# Mutating a nanobody against a DUF5615 domain-containing protein

The target was a protein containing a DUF5615 domain, and the sequence used here may be just one domain of it. The site lay across two helical stretches, one near the start of the chain and one toward its end, along with adjoining loops. Everything said here about structure and binding comes from computational prediction, not measurement.

Target: MTKRKSSRVPDRLTILLDQNVPQAVVSWLKLLKPTWAVFHTGDVGLSGKSDEEVFAWAQQQGAVVVTFDEDFADGRSFPAQRHHGIVRLRVWPTTIEETEQALGRLLSEVTEAELTTSLIIVDRSRIRVRTRPQ

Starting nanobody: EVQLVESGGGLVQAGGSLRLSCAASGRTSIVLAMGWFRQAPGKERTFVARILLYVPKTYYADSVKGRFTISRDNAKNTVYLQMNSLKPEDTAIYYCAAQRSADDDDDYDYWGQGTQVTVSS

Structure prediction before any mutation:
Amino acid sequence: MTKRKSSRVPDRLTILLDQNVPQAVVSWLKLLKPTWAVFHTGDVGLSGKSDEEVFAWAQQQGAVVVTFDEDFADGRSFPAQRHHGIVRLRVWPTTIEETEQALGRLLSEVTEAELTTSLIIVDRSRIRVRTRPQ
Amino acid sequence: EVQLVESGGGLVQAGGSLRLSCAASGRTSIVLAMGWFRQAPGKERTFVARILLYVPKTYYADSVKGRFTISRDNAKNTVYLQMNSLKPEDTAIYYCAAQRSADDDDDYDYWGQGTQVTVSS
């Protein structure tokens, strides 16, 4: 076993789901991606913390942030810092079913490389990917 | 845990049609793609068709393009294979399979027990 398919080697991503994401979605995502480190803000002491504090944790961990917060994904709050991926979910209500549908679309259309380098907006009908410049 | 049950197989004349169904049960929310495979006697199992369940994308083996259509009814957790213009070489056991991944290179995690399709000349 001396060679792997280069584009298909599983990545070990770190994912932080914000407090409005149902806890059951954490469990669901871990089943889909067993090599990912998936956290909820409640699991890491970030419940009720500011967007700046959540972003700082994500920077320290190299984590992709998954959030419903429209203002979190606006880059203006963190213009001098590079993110490690931001996924903004624009679906309502924020039920388990709606959140899983949004993340299922994300996982079906977006590569792991895009996840870690892009601002991604997921609504009910489409996904928009904005890769940050070098 | 996901269970898959195929139905709709049978005997049909060449040129005829059949519709296969695959009903998924259990924790179906972790299934991102489903597909059909077939195995003729003495041969390896080969890919037929694949459908993604969260986005509207389908894929077909060259040997069935234009004759077979894969579709889904997410409310029923069911995937269908409409097989038209059937030929004797389509004779096989048809298996439904499901993936927890949308990547076409990843293995299928769940398999049904198969349904026999026999196309007579």
């Amino acid at each position: 076993m001396t060679k792997r398919k280069s584009s298909r080697v599983p990545d070990r991503l770190t994912i932080l789901l914000d407090q409005n994401v149902p806890q059951a979605v954490v469990s669901w995502l871990k089943l889909l991606k067993p090599t990912w480190a998936v956290f909820h803000t409640g699991d890491v002491g970030l419940s009720g913390k500011s967007d700046e504090e959540v972003f700082a944790w994500a920077q320290q961990q190299g984590a992709v942030v998954v959030t419903f917060d429209e203002d979190f994904a606006d880059g203006r709050s963190f213009p001098a810092q590079r993110h490690h991926g931001i996924v903004r979910l624009r679906v309502w209500p924020t039920t388990i079913e709606e959140t899983e549908q949004a993340l299922g679309r994300l996982l079906s259309e977006v590569t792991e490389a895009e996840l870690t380098t892009s601002l991604i907006i997921v609504d009910r009908s489409r996904i928009r990917v904005r890769t940050r410049p070098q | 845990e996901v269970q898959l049950v195929e139905s709709g197989g049978g005997l049909v004349q060449a040129g005829g049609s059949l519709r296969l169904s695959c009903a998924a049960s259990g924790r179906t929310s972790i299934v991102l793609a489903m597909g059909w495979f077939r195995q003729a006697p003495g041969k390896e199992r080969t890919f037929v068709a694949r459908i993604l369940l969260y986005v509207p994308k389908t894929y077909y083996a060259d040997s069935v393009k234009g004759r077979f259509t894969i579709s889904r009814d997410n409310a029923k957790n069911t995937v269908y294979l409409q097989m038209n213009s059937l030929k004797p070489e389509d004779t096989a056991i048809y298996y439904c399979a499901a993936q927890r991944s949308a990547d076409d290179d990843d293995d299928y995690d769940y398999w049904g027990q198969g349904t026999q399709v026999t196309v007579s000349s």

Residues are numbered sequentially along each chain, not by an antibody scheme. In the starting model, the binder's CDR1 residues R27, S29, I30 and L32 met a hydrophobic patch formed by target W28, L31 and L32. In CDR2, Y54 and V55 lay along the other helix, between target Q101 and E109. In CDR3, R100 hydrogen-bonded to the backbone of target L31, and A102 rested on target S108.

All mutations were in the binder. Each trial was built on, and compared with, the best design so far, called the template.

## Trial 1: L52Y/D103Q

One would expect the L52Y/D103Q variant to bind more weakly than the starting template. In CDR2, tyrosine only grazed target S108, as leucine had. In CDR3, D103 had made no stable contact, and glutamine merely brushed target V110, T111 and E112. These marginal contacts did not explain the decline.

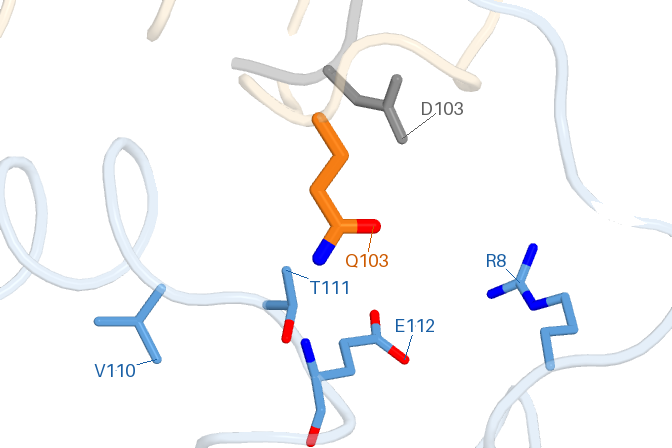
D103Q near target V110, T111 and E112, with the old side chain in gray, the new one in orange and target residues in blue. Throughout, dashed lines are the polar contacts of just the one model drawn; a bond that most other predictions lack is treated as absent in the text.

## Trial 2: D103F/D105Q

The predicted verdict on D103F/D105Q was improved binding, and it became the template. Unlike aspartate, F103 settled against target S108, E109, V110 and T111, where a helix runs into a loop. Residue 105, also in CDR3, lost a faint contact with target K5. The pose shifted, and binder R100 gained contacts with target L32 and P34. A ring covering this surface could plausibly explain the gain, though the mutations were not separated.

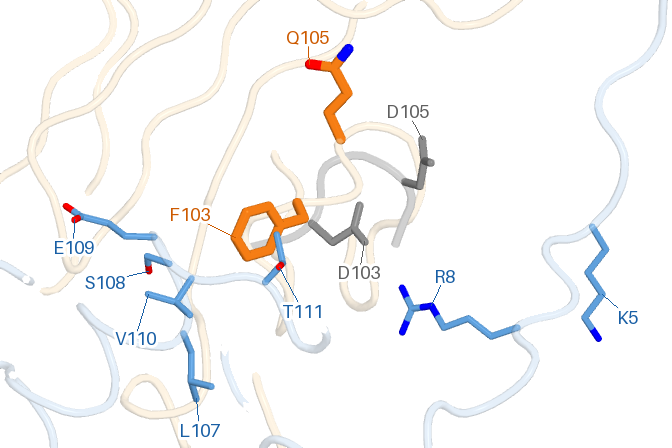
D103F/D105Q with target K5, R8 and L107 through T111.

## Trial 3: S29W/R100E

With S29W/R100E, the binder was predicted to hold the target far less firmly. It could not be placed reliably, so its new contacts were unknown. Binder S29 had hydrogen-bonded to target W28, while R100 had bonded to the backbone of target L31 and lain against L32 and P34. Tryptophan may have been too bulky, and glutamate cannot donate a side-chain hydrogen bond as arginine can.

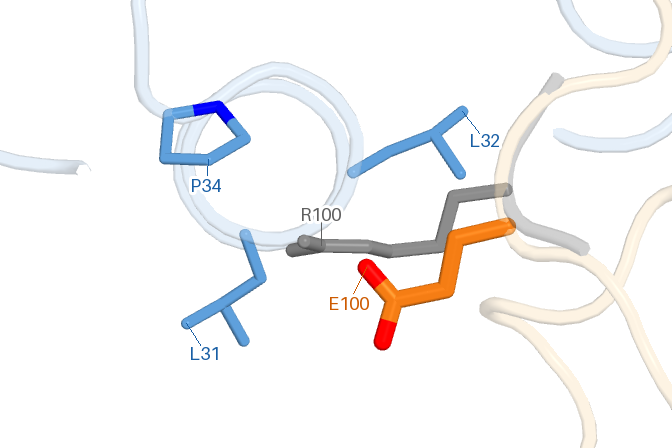
R100E beside target L31, L32 and P34.

## Trial 4: V55Y

The V55Y variant would be expected to bind much more weakly than the template. Binder V55 had nestled against target R105, S108 and E109, and with tyrosine no dependable pose emerged. This single mutation suggested that a compact side chain fits against the helix where a large ring does not.

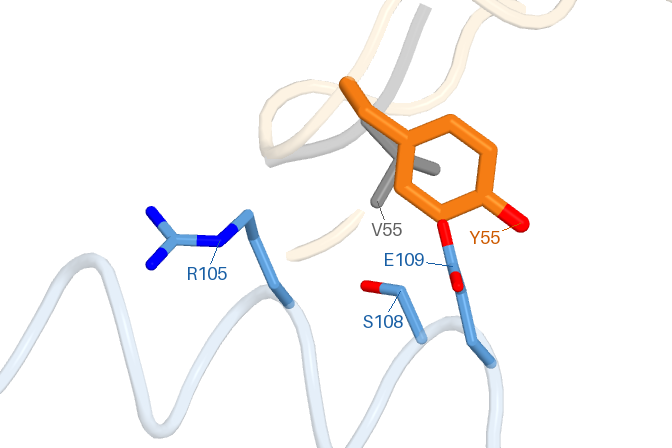
V55Y laid onto the template's pose, with target R105, S108 and E109.

## Trial 5: R100Y/F103I/D107E

For R100Y/F103I/D107E, computed binding worsened sharply, and the binder's placement became uncertain. The mutations replaced both the arginine bonded to target L31 and the ring covering target S108 through T111. Binder D107 had made no stable contact, so the first two changes were the likelier causes.

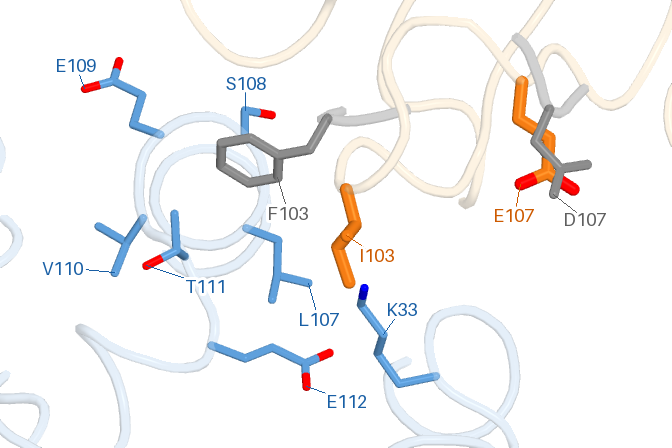
F103I/D107E with target K33 and L107 through E112.

## Trial 6: Q99G/D104S/Q105D

With Q99G/D104S/Q105D, the modelled binder held the target more firmly, and this became the template. None of these CDR3 positions touched the target consistently, before or after. Glycine and serine may have changed how the loop sat, but the contacts offered no explanation. Q105D restored the original aspartate, leaving F103 as the only surviving change from trial 2.

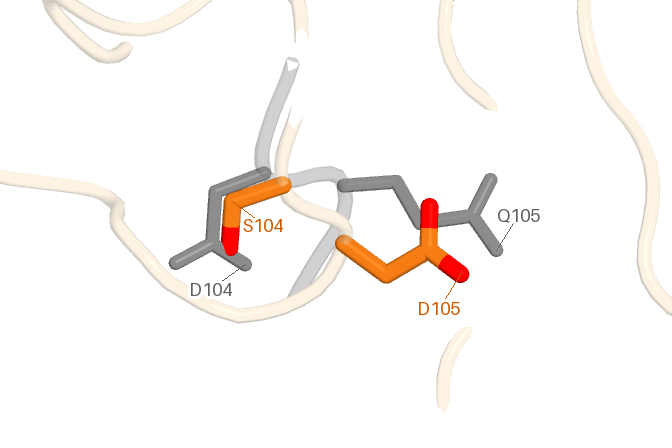
D104S/Q105D, with no target residue close enough to be drawn.

## Trial 7: Y54R/R100N

One would expect Y54R/R100N to bind far more weakly than the template, and it yielded no trustworthy pose. Binder Y54 had covered target Q101, G104 and R105. Glycine leaves room for a flat ring, whereas an arginine here would bring positive charge close to target R105. Asparagine was perhaps too short to replace binder R100, which lay against target L32 and made a backbone hydrogen bond with K33. Either mutation could have been responsible.

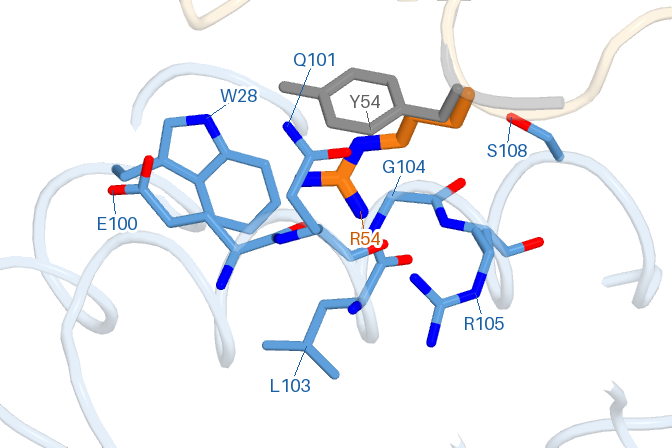
Y54R laid onto the template's pose, with target residues including Q101, G104 and R105.

## Trial 8: D107E

Predicted binding held steady with D107E, and the template was kept. Neither acid made a lasting contact from this CDR3 position. That tolerance suggested the loss in trial 5 had come from binder position 100, 103 or both.

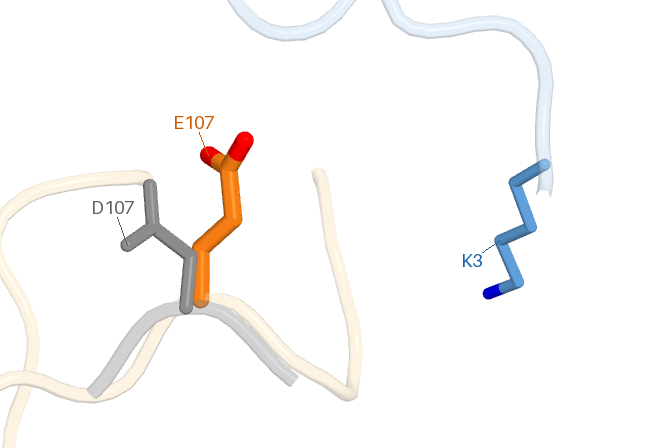
D107E near target K3.

## Trial 9: R27F/K57E/F103M

With R27F/K57E/F103M, the predicted hold on the target was much looser, and no pose was convincing. Binder R27 had leaned on target L31, and F103 on S108 through T111. Binder K57, in CDR2, had only skimmed target E109, but reversing its charge may have introduced repulsion. The three effects could not be disentangled.

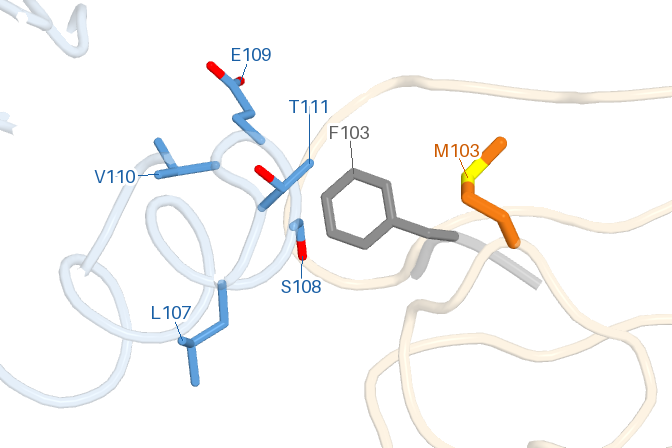
F103M laid onto the template's pose, with target L107 through T111.

## Trial 10: V55Q/R100Y/F103L

The V55Q/R100Y/F103L variant would be expected to bind far more weakly, and it too lacked a reliable placement. It altered three contacts together: binder V55 on the target helix around S108, R100 at target L32 and K33, and F103 on the adjoining loop. Like tyrosine, glutamine is larger than valine and may have fitted poorly, but this trial did not isolate it.

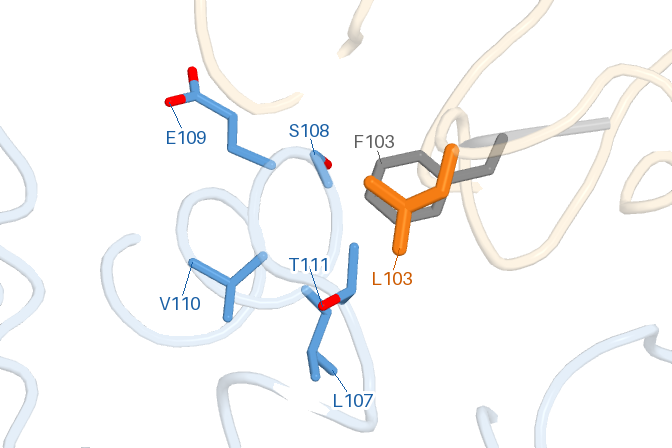
F103L beside target L107 through T111.

## Trial 11: F103R

For F103R, computed binding was about unchanged, and the template stayed. Arginine only brushed target T111, whereas phenylalanine had covered S108 through T111. The contacts did not explain why losing that coverage cost so little. The ring was evidently not essential in the model, so the earlier large losses could not simply be blamed on its removal.

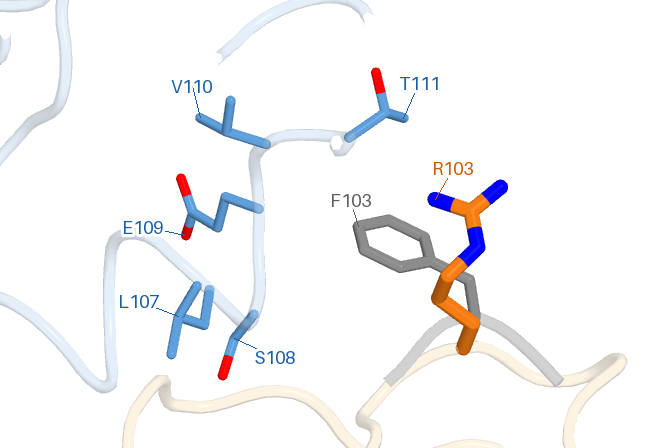
F103R beside target L107 through T111.

## Trial 12: T28I

With T28I, the binder was predicted to grip the target more firmly, and it became the template. Neither threonine nor isoleucine made a stable target contact. The position lies between binder R27 and S29, which both did, so an indirect effect on CDR1 was possible, though not demonstrated.

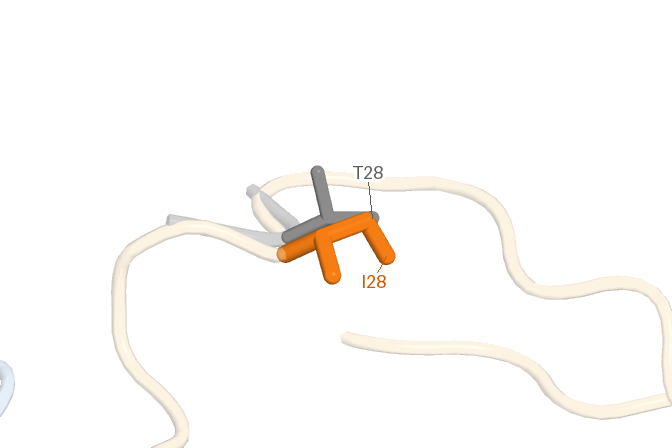
T28I, with no target residue close enough to be drawn.

## Trial 13: I30W

One would expect I30W to bind more weakly than the template. Tryptophan still lay against target L31, as isoleucine had, but the pose shifted. The larger side chain may have been accommodated only by moving the binder to a less favorable position.

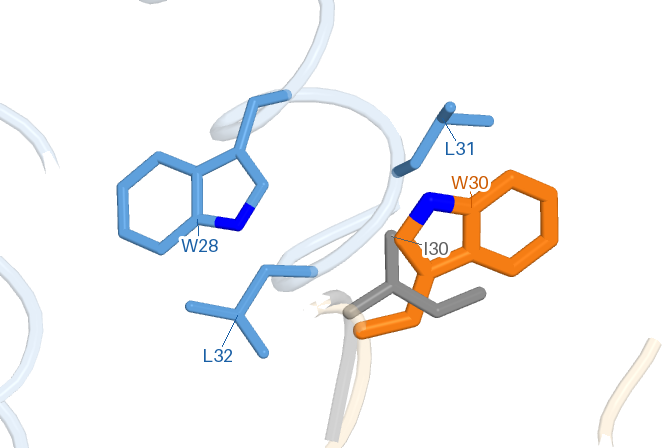
I30W beside target W28, L31 and L32.

## Trial 14: I30L/F103H

The predicted verdict on I30L/F103H was worsened binding. Binder L30 kept the contact with target L31 and added L32. Binder F103 had by now rested on target R4, E109, V110 and T111, and histidine instead hydrogen-bonded to the backbone of target L107 and V110. Elsewhere, binder L32 lost target L107, and binder R100 lost target P34 and its backbone bond with K33. These losses may have outweighed the new contacts.

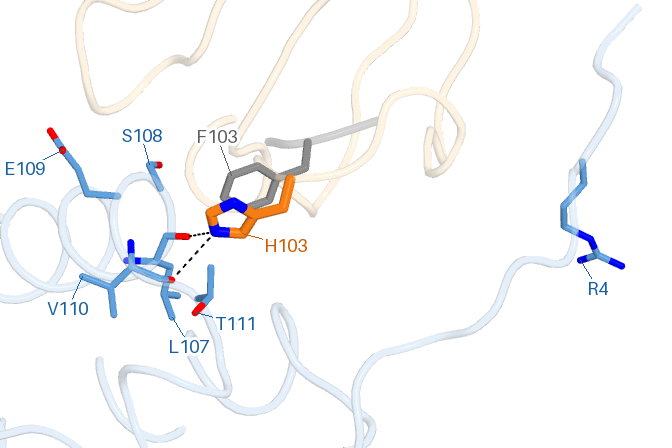
F103H with target R4 and L107 through T111.

## Trial 15: V31P/S101T/F103D

With V31P/S101T/F103D, the modelled binder held the target far less firmly. Proline gave up valine's light touch on target L32 and may have constrained CDR1. Position 101 made no stable contact either way, and aspartate at 103 lost all of the ring's contacts, as in the starting design. The pose shifted, parting binder A102 from target S108 and breaking binder R100's bond with target K33.

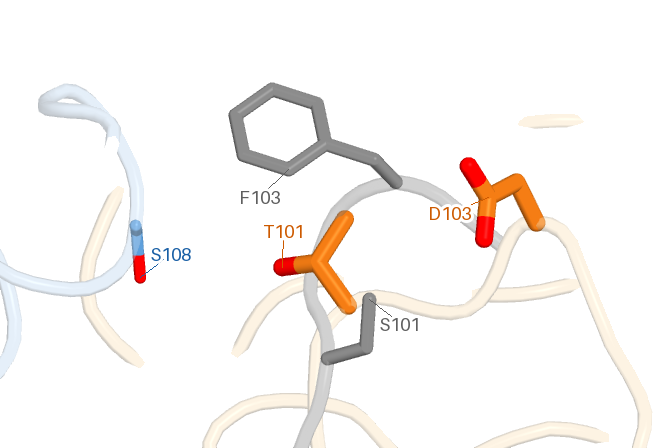
F103D/S101T near target S108, with the old binder laid onto the new pose.

## Trial 16: L32W/K57R/F103H

The L32W/K57R/F103H variant would be expected to bind much more weakly, and its pose was unresolved. Binder L32 had bridged target L32 and L107, a space tryptophan may have overfilled. K57R kept the positive charge near target E109, while F103H again replaced the phenylalanine on the loop around target V110. No mutation could be singled out.

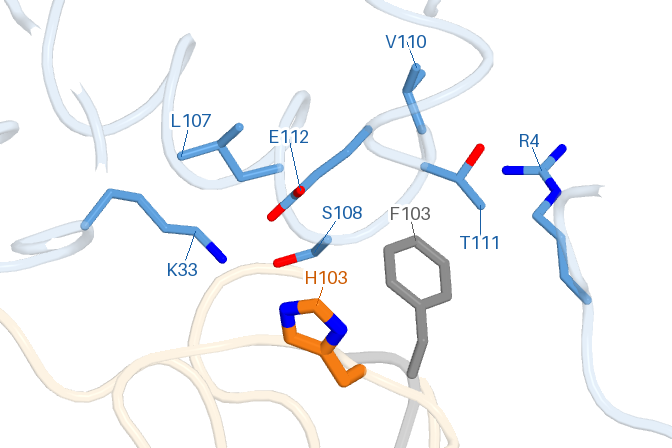
F103H laid onto the template's pose, with target residues including R4, V110 and T111.

## The resulting design

The best design was the template from trial 12, carrying T28I/Q99G/D103F/D104S relative to the start. It was predicted to bind far better than the starting nanobody, with a confidently modelled interface.

Final sequence: EVQLVESGGGLVQAGGSLRLSCAASGRISIVLAMGWFRQAPGKERTFVARILLYVPKTYYADSVKGRFTISRDNAKNTVYLQMNSLKPEDTAIYYCAAGRSAFSDDDYDYWGQGTQVTVSS

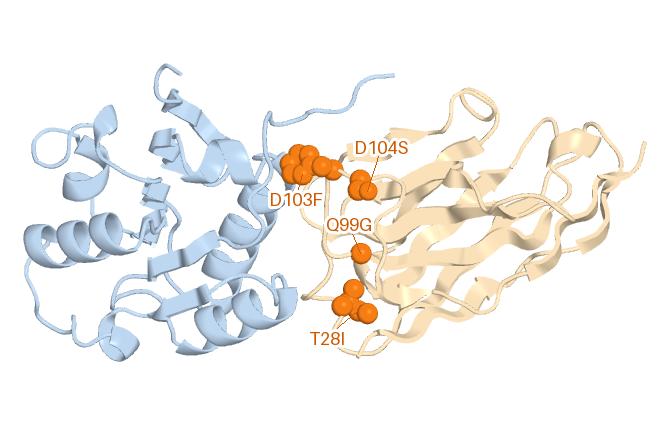
The whole final complex, with the target in pale blue, the binder in pale orange and side chains that differ from the start as orange spheres.

## What this target wants from a binder

The predictions favored keeping the contacts on both target helices. On the W28/L31/L32 patch, that meant binder R27, a small hydrogen-bonding S29, and aliphatic I30 and L32, the last also reaching target L107. On the other helix, it meant aromatic Y54 over target Q101 and G104, compact V55 against R105, S108 and E109, and small A102 on S108.

Binder R100 offered a long, hydrogen-bonding side chain along target L31 through P34. Every variant replacing it fared far worse, though all carried other mutations. At binder position 103, the predictions favored phenylalanine against target R4 and E109 through T111, with arginine about as good and aspartate appearing only in weaker designs. Outside the direct contacts, they favored I28 and, as a set, G99, S104 and D105.

The clearest thing to avoid was extra bulk at existing contacts: V55Y and I30W each weakened predicted binding alone, and tryptophan at binder position 29 or 32 appeared only in much poorer combinations.